A lone tryptophan shares this binding site with several phenylalanines, on a surface built from helices, strands and loops. The target is a putative RNA ligase/cyclic nucleotide phosphodiesterase from Rosa, and the binder is a 68-residue miniprotein with two helices and an N-terminal loop.

Target: MPSQEQEALEAFKDAQEMHMYAVWALPPTHVLPRIKTVMEGLRAEFGGPEIEPHITVLGSMLRTEEDTIQQFKDACNIITRFECNVDLIETSRFFYQCLWGEIGRFVRIFEHTFPCCPHLSLLYGYLTDEEKKRAKEKVTTIDEGFASLSFDVTRFVLCKMNIQDKSQHSWEKILAIDLQP

Starting binder: MKRFNFNPEGQARERKEQIRELQRIYETIRNRMPDSPEKEELLKEIKELLGIAEEIYAEQLEAIRRRQ

Predicted structure:
């Protein structure tokens, strides 16, 4: 059995090697202006930092970088391109999911069912319940059909995150992989 | 080496495991490392990560409940 000091040292080393990662699906280029228009309209009223449009497929994972890169490559090798759509507009208390679109109909991976809860954040921030209600209504005002928007997903990105950096300037795209046809 | 889990309940289980692991690391460092400014900085960092992870976990559970 390791000594108490050895256990503390190992825990210290483990904590230093772990980082936060997320897996993003990128909306195709032709959809980006429509998503950005909604995001810009929301920020004009409610504030918050600019968001690069993305769907969070796997949210903040605390892992080592080497393992995460390998698992990202392995996962992308078995996922085929698929169609997805915005189903609902929701709110939460979480800064990075203040107002977000729930992504429905994540198409089955070719040989596997993979039910997931992906989301498209539209606004980062802390809003009151009243403000959240107005923000949801504003999505429809800016873009009447946004909650039925659909598009093909062909590309995943592995992102190294610093959740404490709300400006997102230190966030880093580690690797992008085009999904198989 | 742990494969990615795309299942929402599986993701929530992984988050709970990560929280438990961070709690274990925090307590081990707090109880067993000699006092130092380095120790205090690391404990502060881990506690902040725990707070964020717990917030995310709560939202994951809420999202699962909405789908049921």
């Amino acid at each position: 059995m390791p000594s108490q000091e050895q256990e503390a040292l190992e825990a210290f080393k483990d904590a230093q090697e772990m980082h936060m990662y997320a897996v993003w699906a990128l909306p195709p280029t032709h959809v980006l202006p429509r998503i950005k228009t909604v995001m810009e309209g929301l920020r004009a009223e409610f504030g918050g930092p600019e968001i690069e449009p993305h769907i969070t497929v796997l949210g903040s994972m605390l892992r080592t970088e080497e393992d995460t890169i390998q698992q990202f490559k392995d996962a992308c090798n078995i996922i085929t391109r698929f169609e997805c759509n915005v189903d609902l507009i929701e709110t939460s208390r979480f800064f990075y999911q203040c107002l977000w679109g729930e992504i429905g109909r994540f198409v089955r991976i070719f040989e596997h069912t993979f039910p997931c809860c992906p989301h498209l954040s539209l606004l980062y921030g802390y809003l009151t319940d009243e403000e959240k209600k107005r923000a949801k209504e504003k999505v429809t005002t800016i873009d009447e059909g946004f909650a039925s928007l659909s598009f093909d997903v062909t590309r995943f990105v592995l992102c190294k995150m610093n959740i404490q950096d709300k400006s997102q300037h230190s966030w880093e795209k580690i690797l992008a992989i085009d999904l198989q046809p | 080496m742990k494969r990615f889990n795309f299942n929402p309940e599986g993701q929530a289980r992984e988050r709970k495991e990560q929280i438990r692991e961070l709690q274990r690391i925090y307590e081990t460092i707090r109880n067993r490392m000699p006092d130092s400014p380095e120790k205090e900085e690391l404990l502060k960092e881990i506690k902040e990560l725990l707070g964020i992870a717990e917030e995310i976990y709560a939202e994951q559970l809420e999202a699962i409940r909405r789908r049921q």

Nothing here has been tested at the bench: the structures and all changes in binding are computed. Each round mutates the binder and compares it with the reference, the best design so far.

Round 1. What do I to L at position 46 and Q to H at position 60 do? Both sit in the binder's second helix, and neither original residue has a steady contact with the target.

Result: Predicted affinity increases, and both mutations enter the reference. L46 now rests against the target's F12, while H60 only grazes target G59. Leucine's shape may reach the aromatic ring better, though the two mutations are not tested separately.

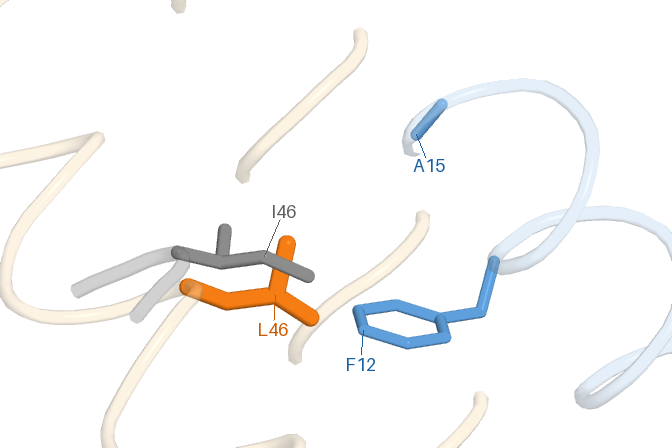
I to L at position 46 beside target F12 and A15, with the old side chain gray, the new one orange and target residues blue. Dashes in these pictures mark polar contacts in a single prediction; the text counts only contacts that most of the models share.

Round 2. How does the binder take R to F at position 3 with P to S at position 34? Both are in loops. R3 makes a backbone hydrogen bond to target R63, and P34 brushes target E5.

Result: The variant ranks lower. S34 still brushes E5, but F3 lies against target V23, M61, R63, T68, Q71, F72 and A75, much of it the territory of the binder's F4. F4 loses target T68, and binder K2 loses its backbone bond to R63. The two rings may be competing for one patch.

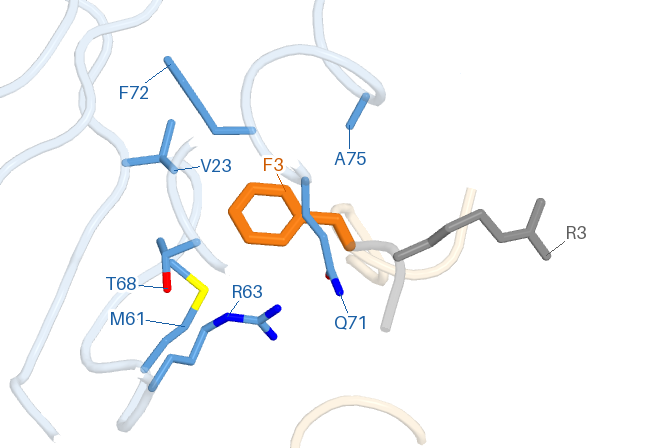
R to F at position 3, with target V23, M61, R63, T68, Q71, F72 and A75.

Round 3. What about R to E at position 3, alone? This reverses the charge of the residue whose backbone bonds to target R63.

Result: The predicted effect is negative. E3 only skims target R63 and Q71, with no salt bridge to replace the hydrogen bond. Both substitutions here lose that bond, which suggests that the loop's backbone placement matters.

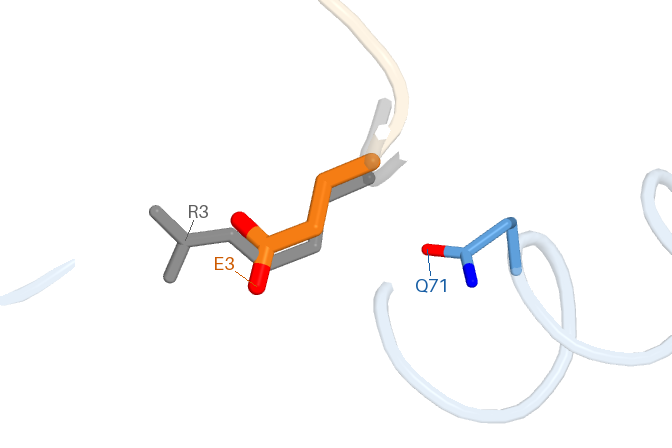
R to E at position 3, near target Q71.

Round 4. What follows from F to V at position 6 and N to Y at position 7? In the N-terminal loop, F6 nestles among the target's hydrophobic V57, L58, A75, I79 and V107, while N7 leans on target F114.

Result: The predicted loss is large. V6 keeps L58 but otherwise moves to target T113, F114 and P115, and Y7 meets P115. Binder K2 again loses its bond to target R63. Valine is probably too short for the space the ring fills, although Y7 may share the blame.

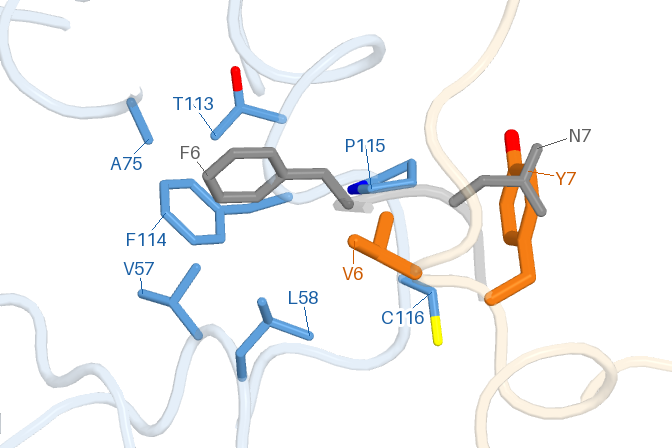
F to V at position 6 and N to Y at position 7, with target V57, L58, A75, T113, F114, P115 and C116.

Round 5. And F to Y at position 6, paired with L to M at position 49? F6 occupies that same hydrophobic pocket, and L49, in the second helix, lightly touches target M20 and L62.

Result: Predicted affinity decreases sharply, and the binder can no longer be placed with confidence. Tyrosine's hydroxyl may be unwelcome among nonpolar side chains. With round 4, this hints that the pocket is particular about both size and polarity, but each test includes a second mutation.

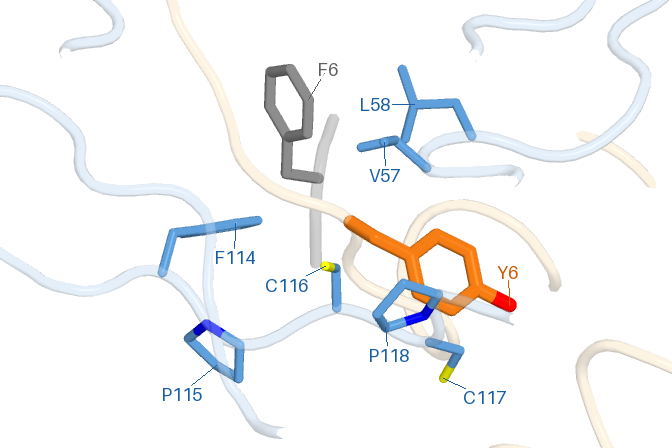
F to Y at position 6, with the variant overlaid on the earlier pose, near target V57, L58 and F114 through P118.

Round 6. What comes of P to E at position 8 and L to N at position 42? P8, in the first helix, sits against target P115, C116 and C117. L42, in the second, touches target F12.

Result: The pair is predicted to be neutral, and the reference stays. E8 keeps only a faint contact with C116, while N42 still meets F12. Elsewhere, binder R32 gains a salt bridge to target E5 and binder E45 reaches target Q16, so gains and losses may cancel.

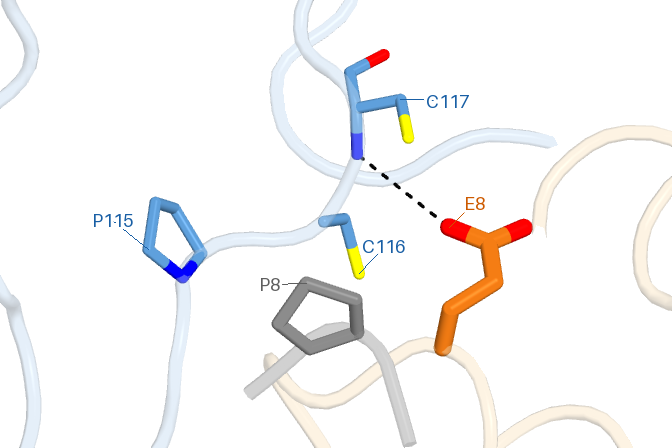
P to E at position 8, with target P115, C116 and C117.

Round 7. Where do K to R at position 2 and R to D at position 67 lead? K2 bonds through its backbone to target R63. R67, at the end of the second helix, lies loosely against target E102, I103, R105 and C116 through P118.

Result: The design ranks far lower and has no reliable pose. An aspartate near the target's E102 could be repelled, but R67's contacts are light, and the effect of R2 cannot be separated out.

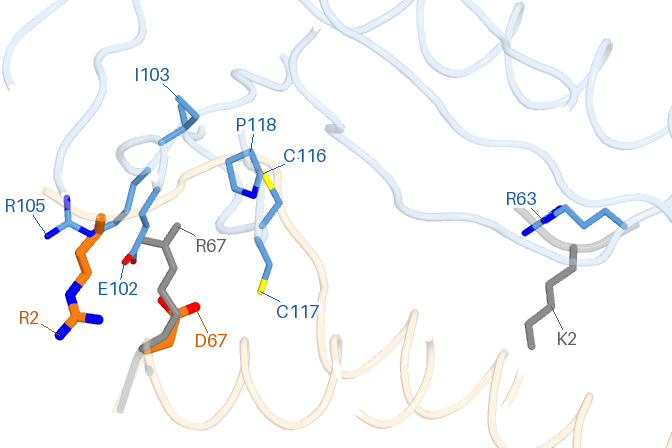
R to D at position 67 and K to R at position 2, with the variant overlaid on the earlier pose, near target R63, E102, I103, R105 and C116 through P118.

Round 8. What is the effect of E to N at position 14 and R to V at position 66? E14, in the first helix, forms a salt bridge with target R63. R66, in the second, lies against the site's tryptophan, W100.

Result: The combination is predicted to be strongly deleterious, leaving the binder's position uncertain. Asparagine has no charge to pair with R63, and valine lacks arginine's reach toward the tryptophan ring. Either could account for the drop.

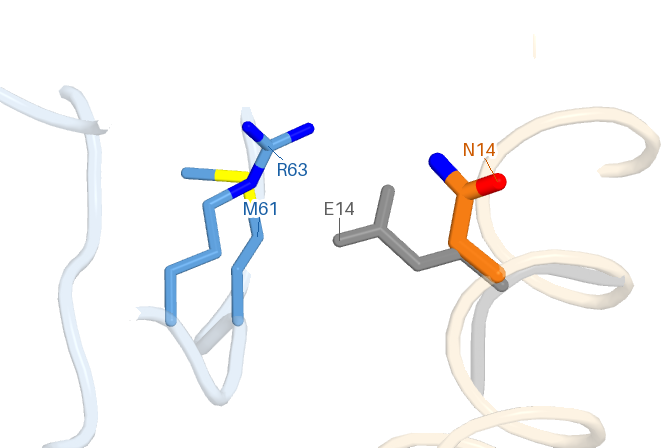
E to N at position 14, with the variant overlaid on the earlier pose, near target M61 and R63.

Round 9. Does E to Q at position 48 make a difference? This second-helix glutamate just reaches target Q164.

Result: It brings a predicted loss. Q48 has no stable target contact, and distant contacts fade, including binder R32 with target Q4 and binder A63 with target C117. The slight contact at position 48 does not readily explain this.

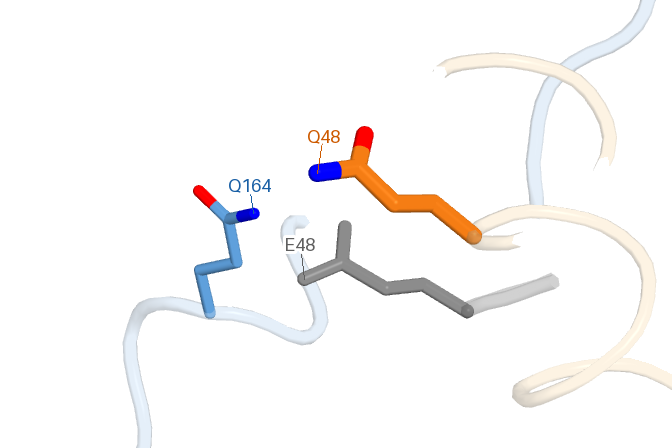
E to Q at position 48, near target Q164.

Round 10. What happens with F to V at position 4 and I to V at position 64? F4, in the N-terminal loop, is surrounded by target V23, L58, M61, R63, T68, Q71 and F72. I64, in the second helix, makes no lasting target contact.

Result: The predicted effect is strongly negative, and no trustworthy pose emerges. Position 4 is the likelier cause, since valine would leave much of that broad pocket empty.

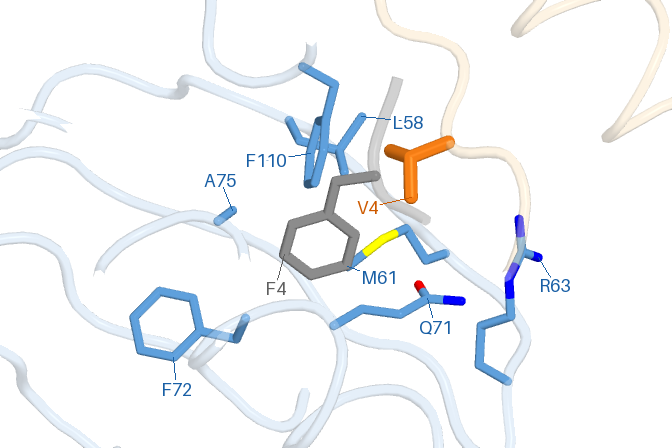
F to V at position 4, with target L58, M61, R63, Q71, F72, A75 and F110.

Round 11. How does L to I at position 42 fare? The leucine touches target F12, and the swap moves a branch closer to the backbone.

Result: The mutation is predicted to be beneficial and joins the reference. I42 still touches F12, while binder I29 gains target A8 and binder E45 gains target Q16. The helices may settle a little differently against the target. Since asparagine is tolerated here in round 6, greasiness alone is an unlikely explanation.

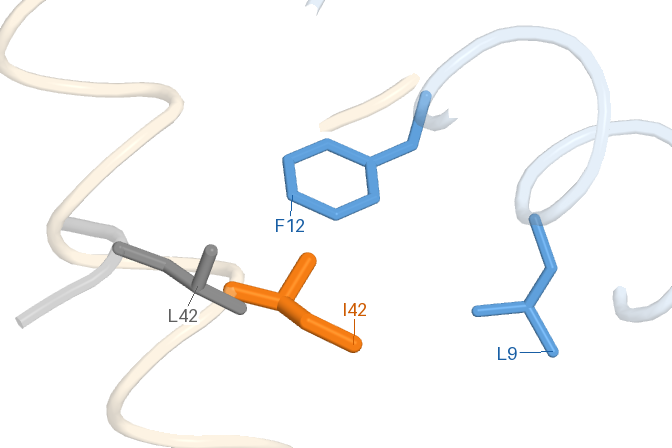
L to I at position 42, with target L9 and F12.

Round 12. What do F to E at position 4 and M to V at position 33 bring? F4 fills its pocket beside target L58, M61 and F72, and M33, in the loop between the helices, touches target E5.

Result: Predicted affinity decreases steeply, and the binder adopts a different pose. E4 has no steady partner, while V33 meets target A8 and F12. Burying a charge in a largely nonpolar pocket is costly, and, as in round 10, losing the ring is the probable cause.

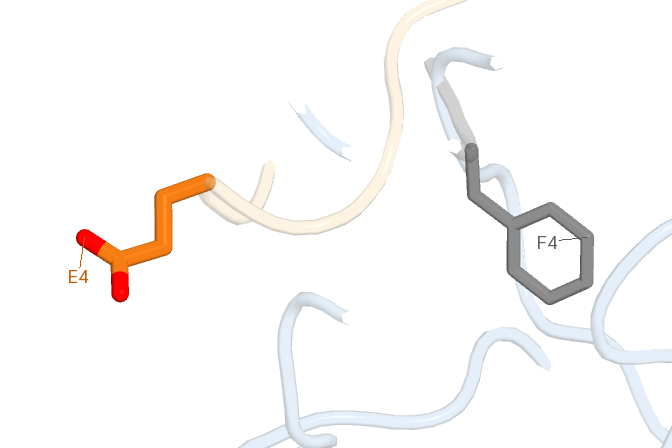
F to E at position 4, with the old binder overlaid on the new pose and no target residue close enough to draw.

Round 13. What about E to D at position 45 and E to N at position 62, both in the second helix? E45 touches target F12 and hydrogen bonds to target Q16. E62 rests on target F94.

Result: This variant ranks lower. D45 keeps F12 but loses Q16, N62 has no steady contact, and binder A58 also leaves F94. Both new side chains are one carbon shorter and may simply fall short of their partners.

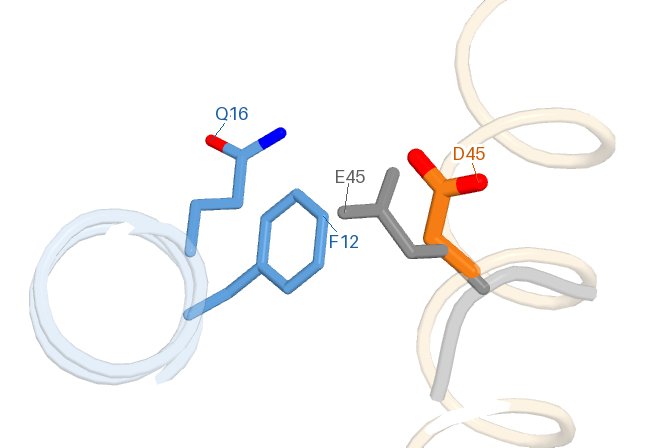
E to D at position 45, with target F12 and Q16.

Round 14. How do I to L at position 56 and E to Y at position 59 play out? Along the second helix, I56 touches target M20 and S60, and E59 touches target F94.

Result: There is a predicted gain, and both mutations are carried forward. L56 contacts target S60 and M61. Y59 lies against F94 and target Q97, hydrogen bonding to the latter. Tyrosine plausibly suits this mix of aromatic and polar partners, though the credit belongs to the pair. Farther away, binder R24 gains a salt bridge to target E7, while binder E21 comes close to that same negative charge.

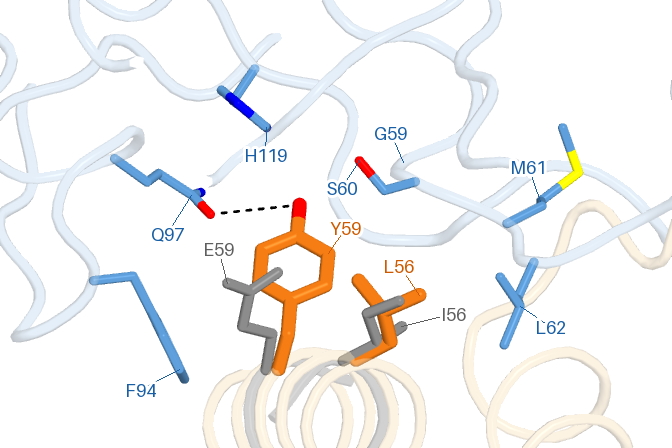
E to Y at position 59 and I to L at position 56, with target G59 through L62, F94, Q97 and H119.

Round 15. What does Q to H at position 18 do? From the first helix, Q18 hydrogen bonds to the backbone of target L62.

Result: A large predicted loss follows. H18 still touches L62 but makes no hydrogen bond to it. Binder R3 and R15 gain hydrogen bonds, while the bridge from R24 to target E7 disappears. The rigid ring probably cannot reproduce the geometry of glutamine's flexible amide.

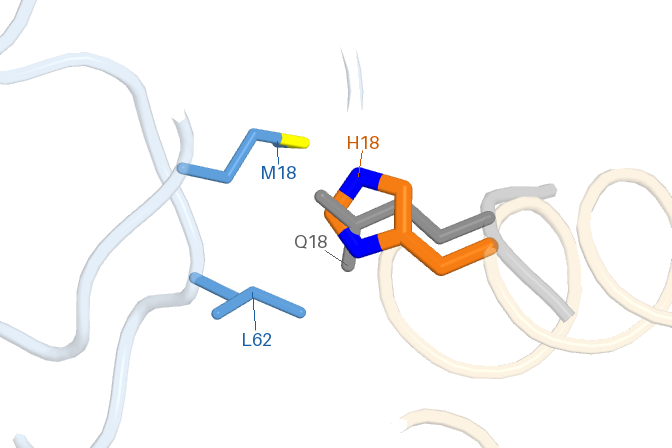
Q to H at position 18, with target M18 and L62.

Round 16. How does the interface respond to R to E at position 32? R32, at the end of the first helix, touches and hydrogen bonds to target Q4.

Result: Predicted affinity is essentially unchanged, and the reference stands. E32 only grazes target Q4 and E5. The lost bond lies near the rim, where water may readily replace it.

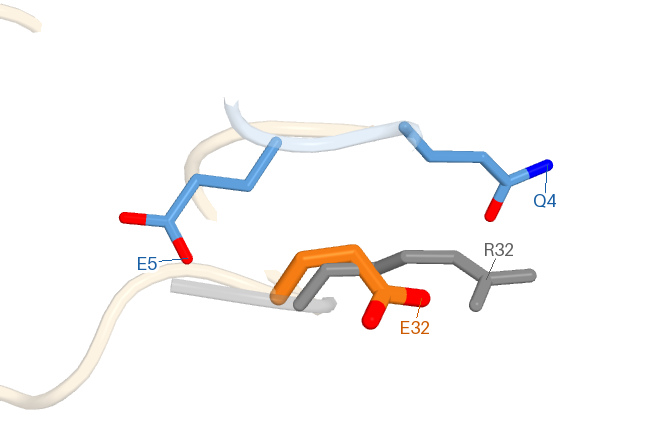
R to E at position 32, with target Q4 and E5.

Round 17. What comes of Q to Y at position 11 and E to F at position 14? Both are in the first helix, where Q11 touches target L58 and E14 pairs with target R63.

Result: The predicted effect is severely negative, with no dependable placement of the binder. Two bulky rings may crowd the interface. As in round 8, the charge facing R63 is gone, which points to that salt bridge without isolating it.

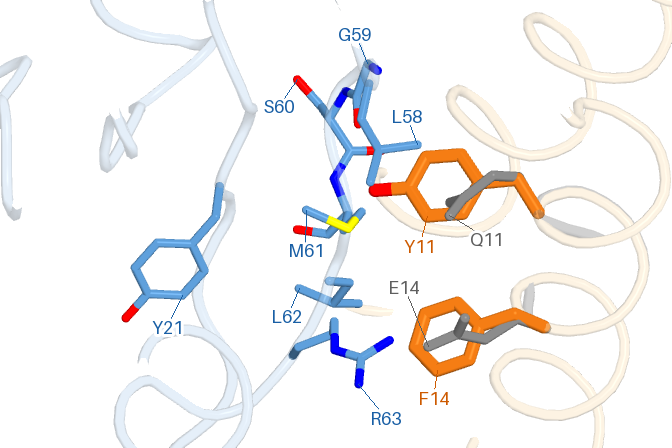
Q to Y at position 11 and E to F at position 14, with the variant overlaid on the earlier pose, near target Y21 and L58 through R63.

Round 18. What does E to Y at position 62 do? The glutamate rests against target F94.

Result: The mutation is predicted to be neutral and is not kept. Y62 retains F94 and adds target S92. Set beside round 13, this suggests that reaching F94 may be enough, with no extra reward for a ring.

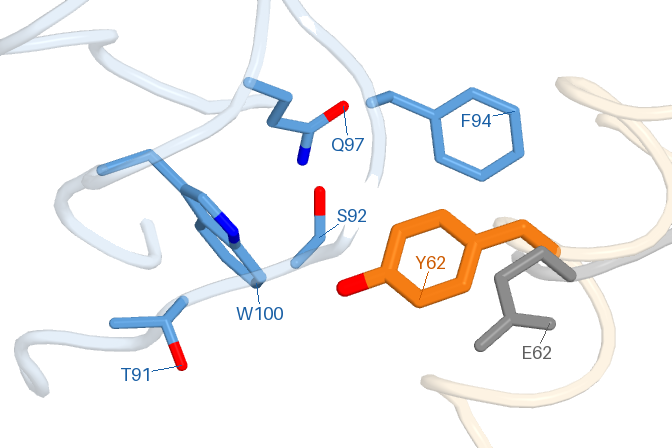
E to Y at position 62, with target T91, S92, F94, Q97 and W100.

The best design is the reference from round 14, carrying I42, L46, L56, Y59 and H60. It ranks far higher than the start, and its predicted interface is confident.

Final binder: MKRFNFNPEGQARERKEQIRELQRIYETIRNRMPDSPEKEEILKELKELLGIAEELYAYHLEAIRRRQ

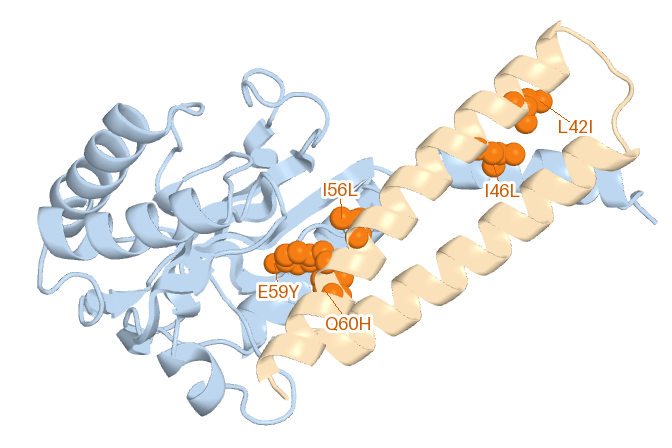
The final complex, with the target pale blue, the binder pale orange and side chains that differ from the start as orange spheres.

So what does this target want? The predictions favor phenylalanines at binder positions 4 and 6, filling the pockets around target L58, F72 and A75. In the first helix, they favor a glutamate at 14 facing target R63 and a glutamine at 18 bonding to the backbone of target L62. In the second, they favor I42 and L46 against target F12, a glutamate at 45 long enough to reach target Q16, and L56 with Y59 along the surface formed by target S60, M61, F94 and Q97. Binder positions 32 and 62 appear more forgiving.

The predictions disfavor small or polar replacements for the two phenylalanines, a second ring or an acid at position 3, histidine at 18 and glutamine at 48. Replacing R66 or R67 also looks risky. Much of this evidence comes from paired mutations, so the clearest single-residue preferences are for I42, Q18, R3 and E48.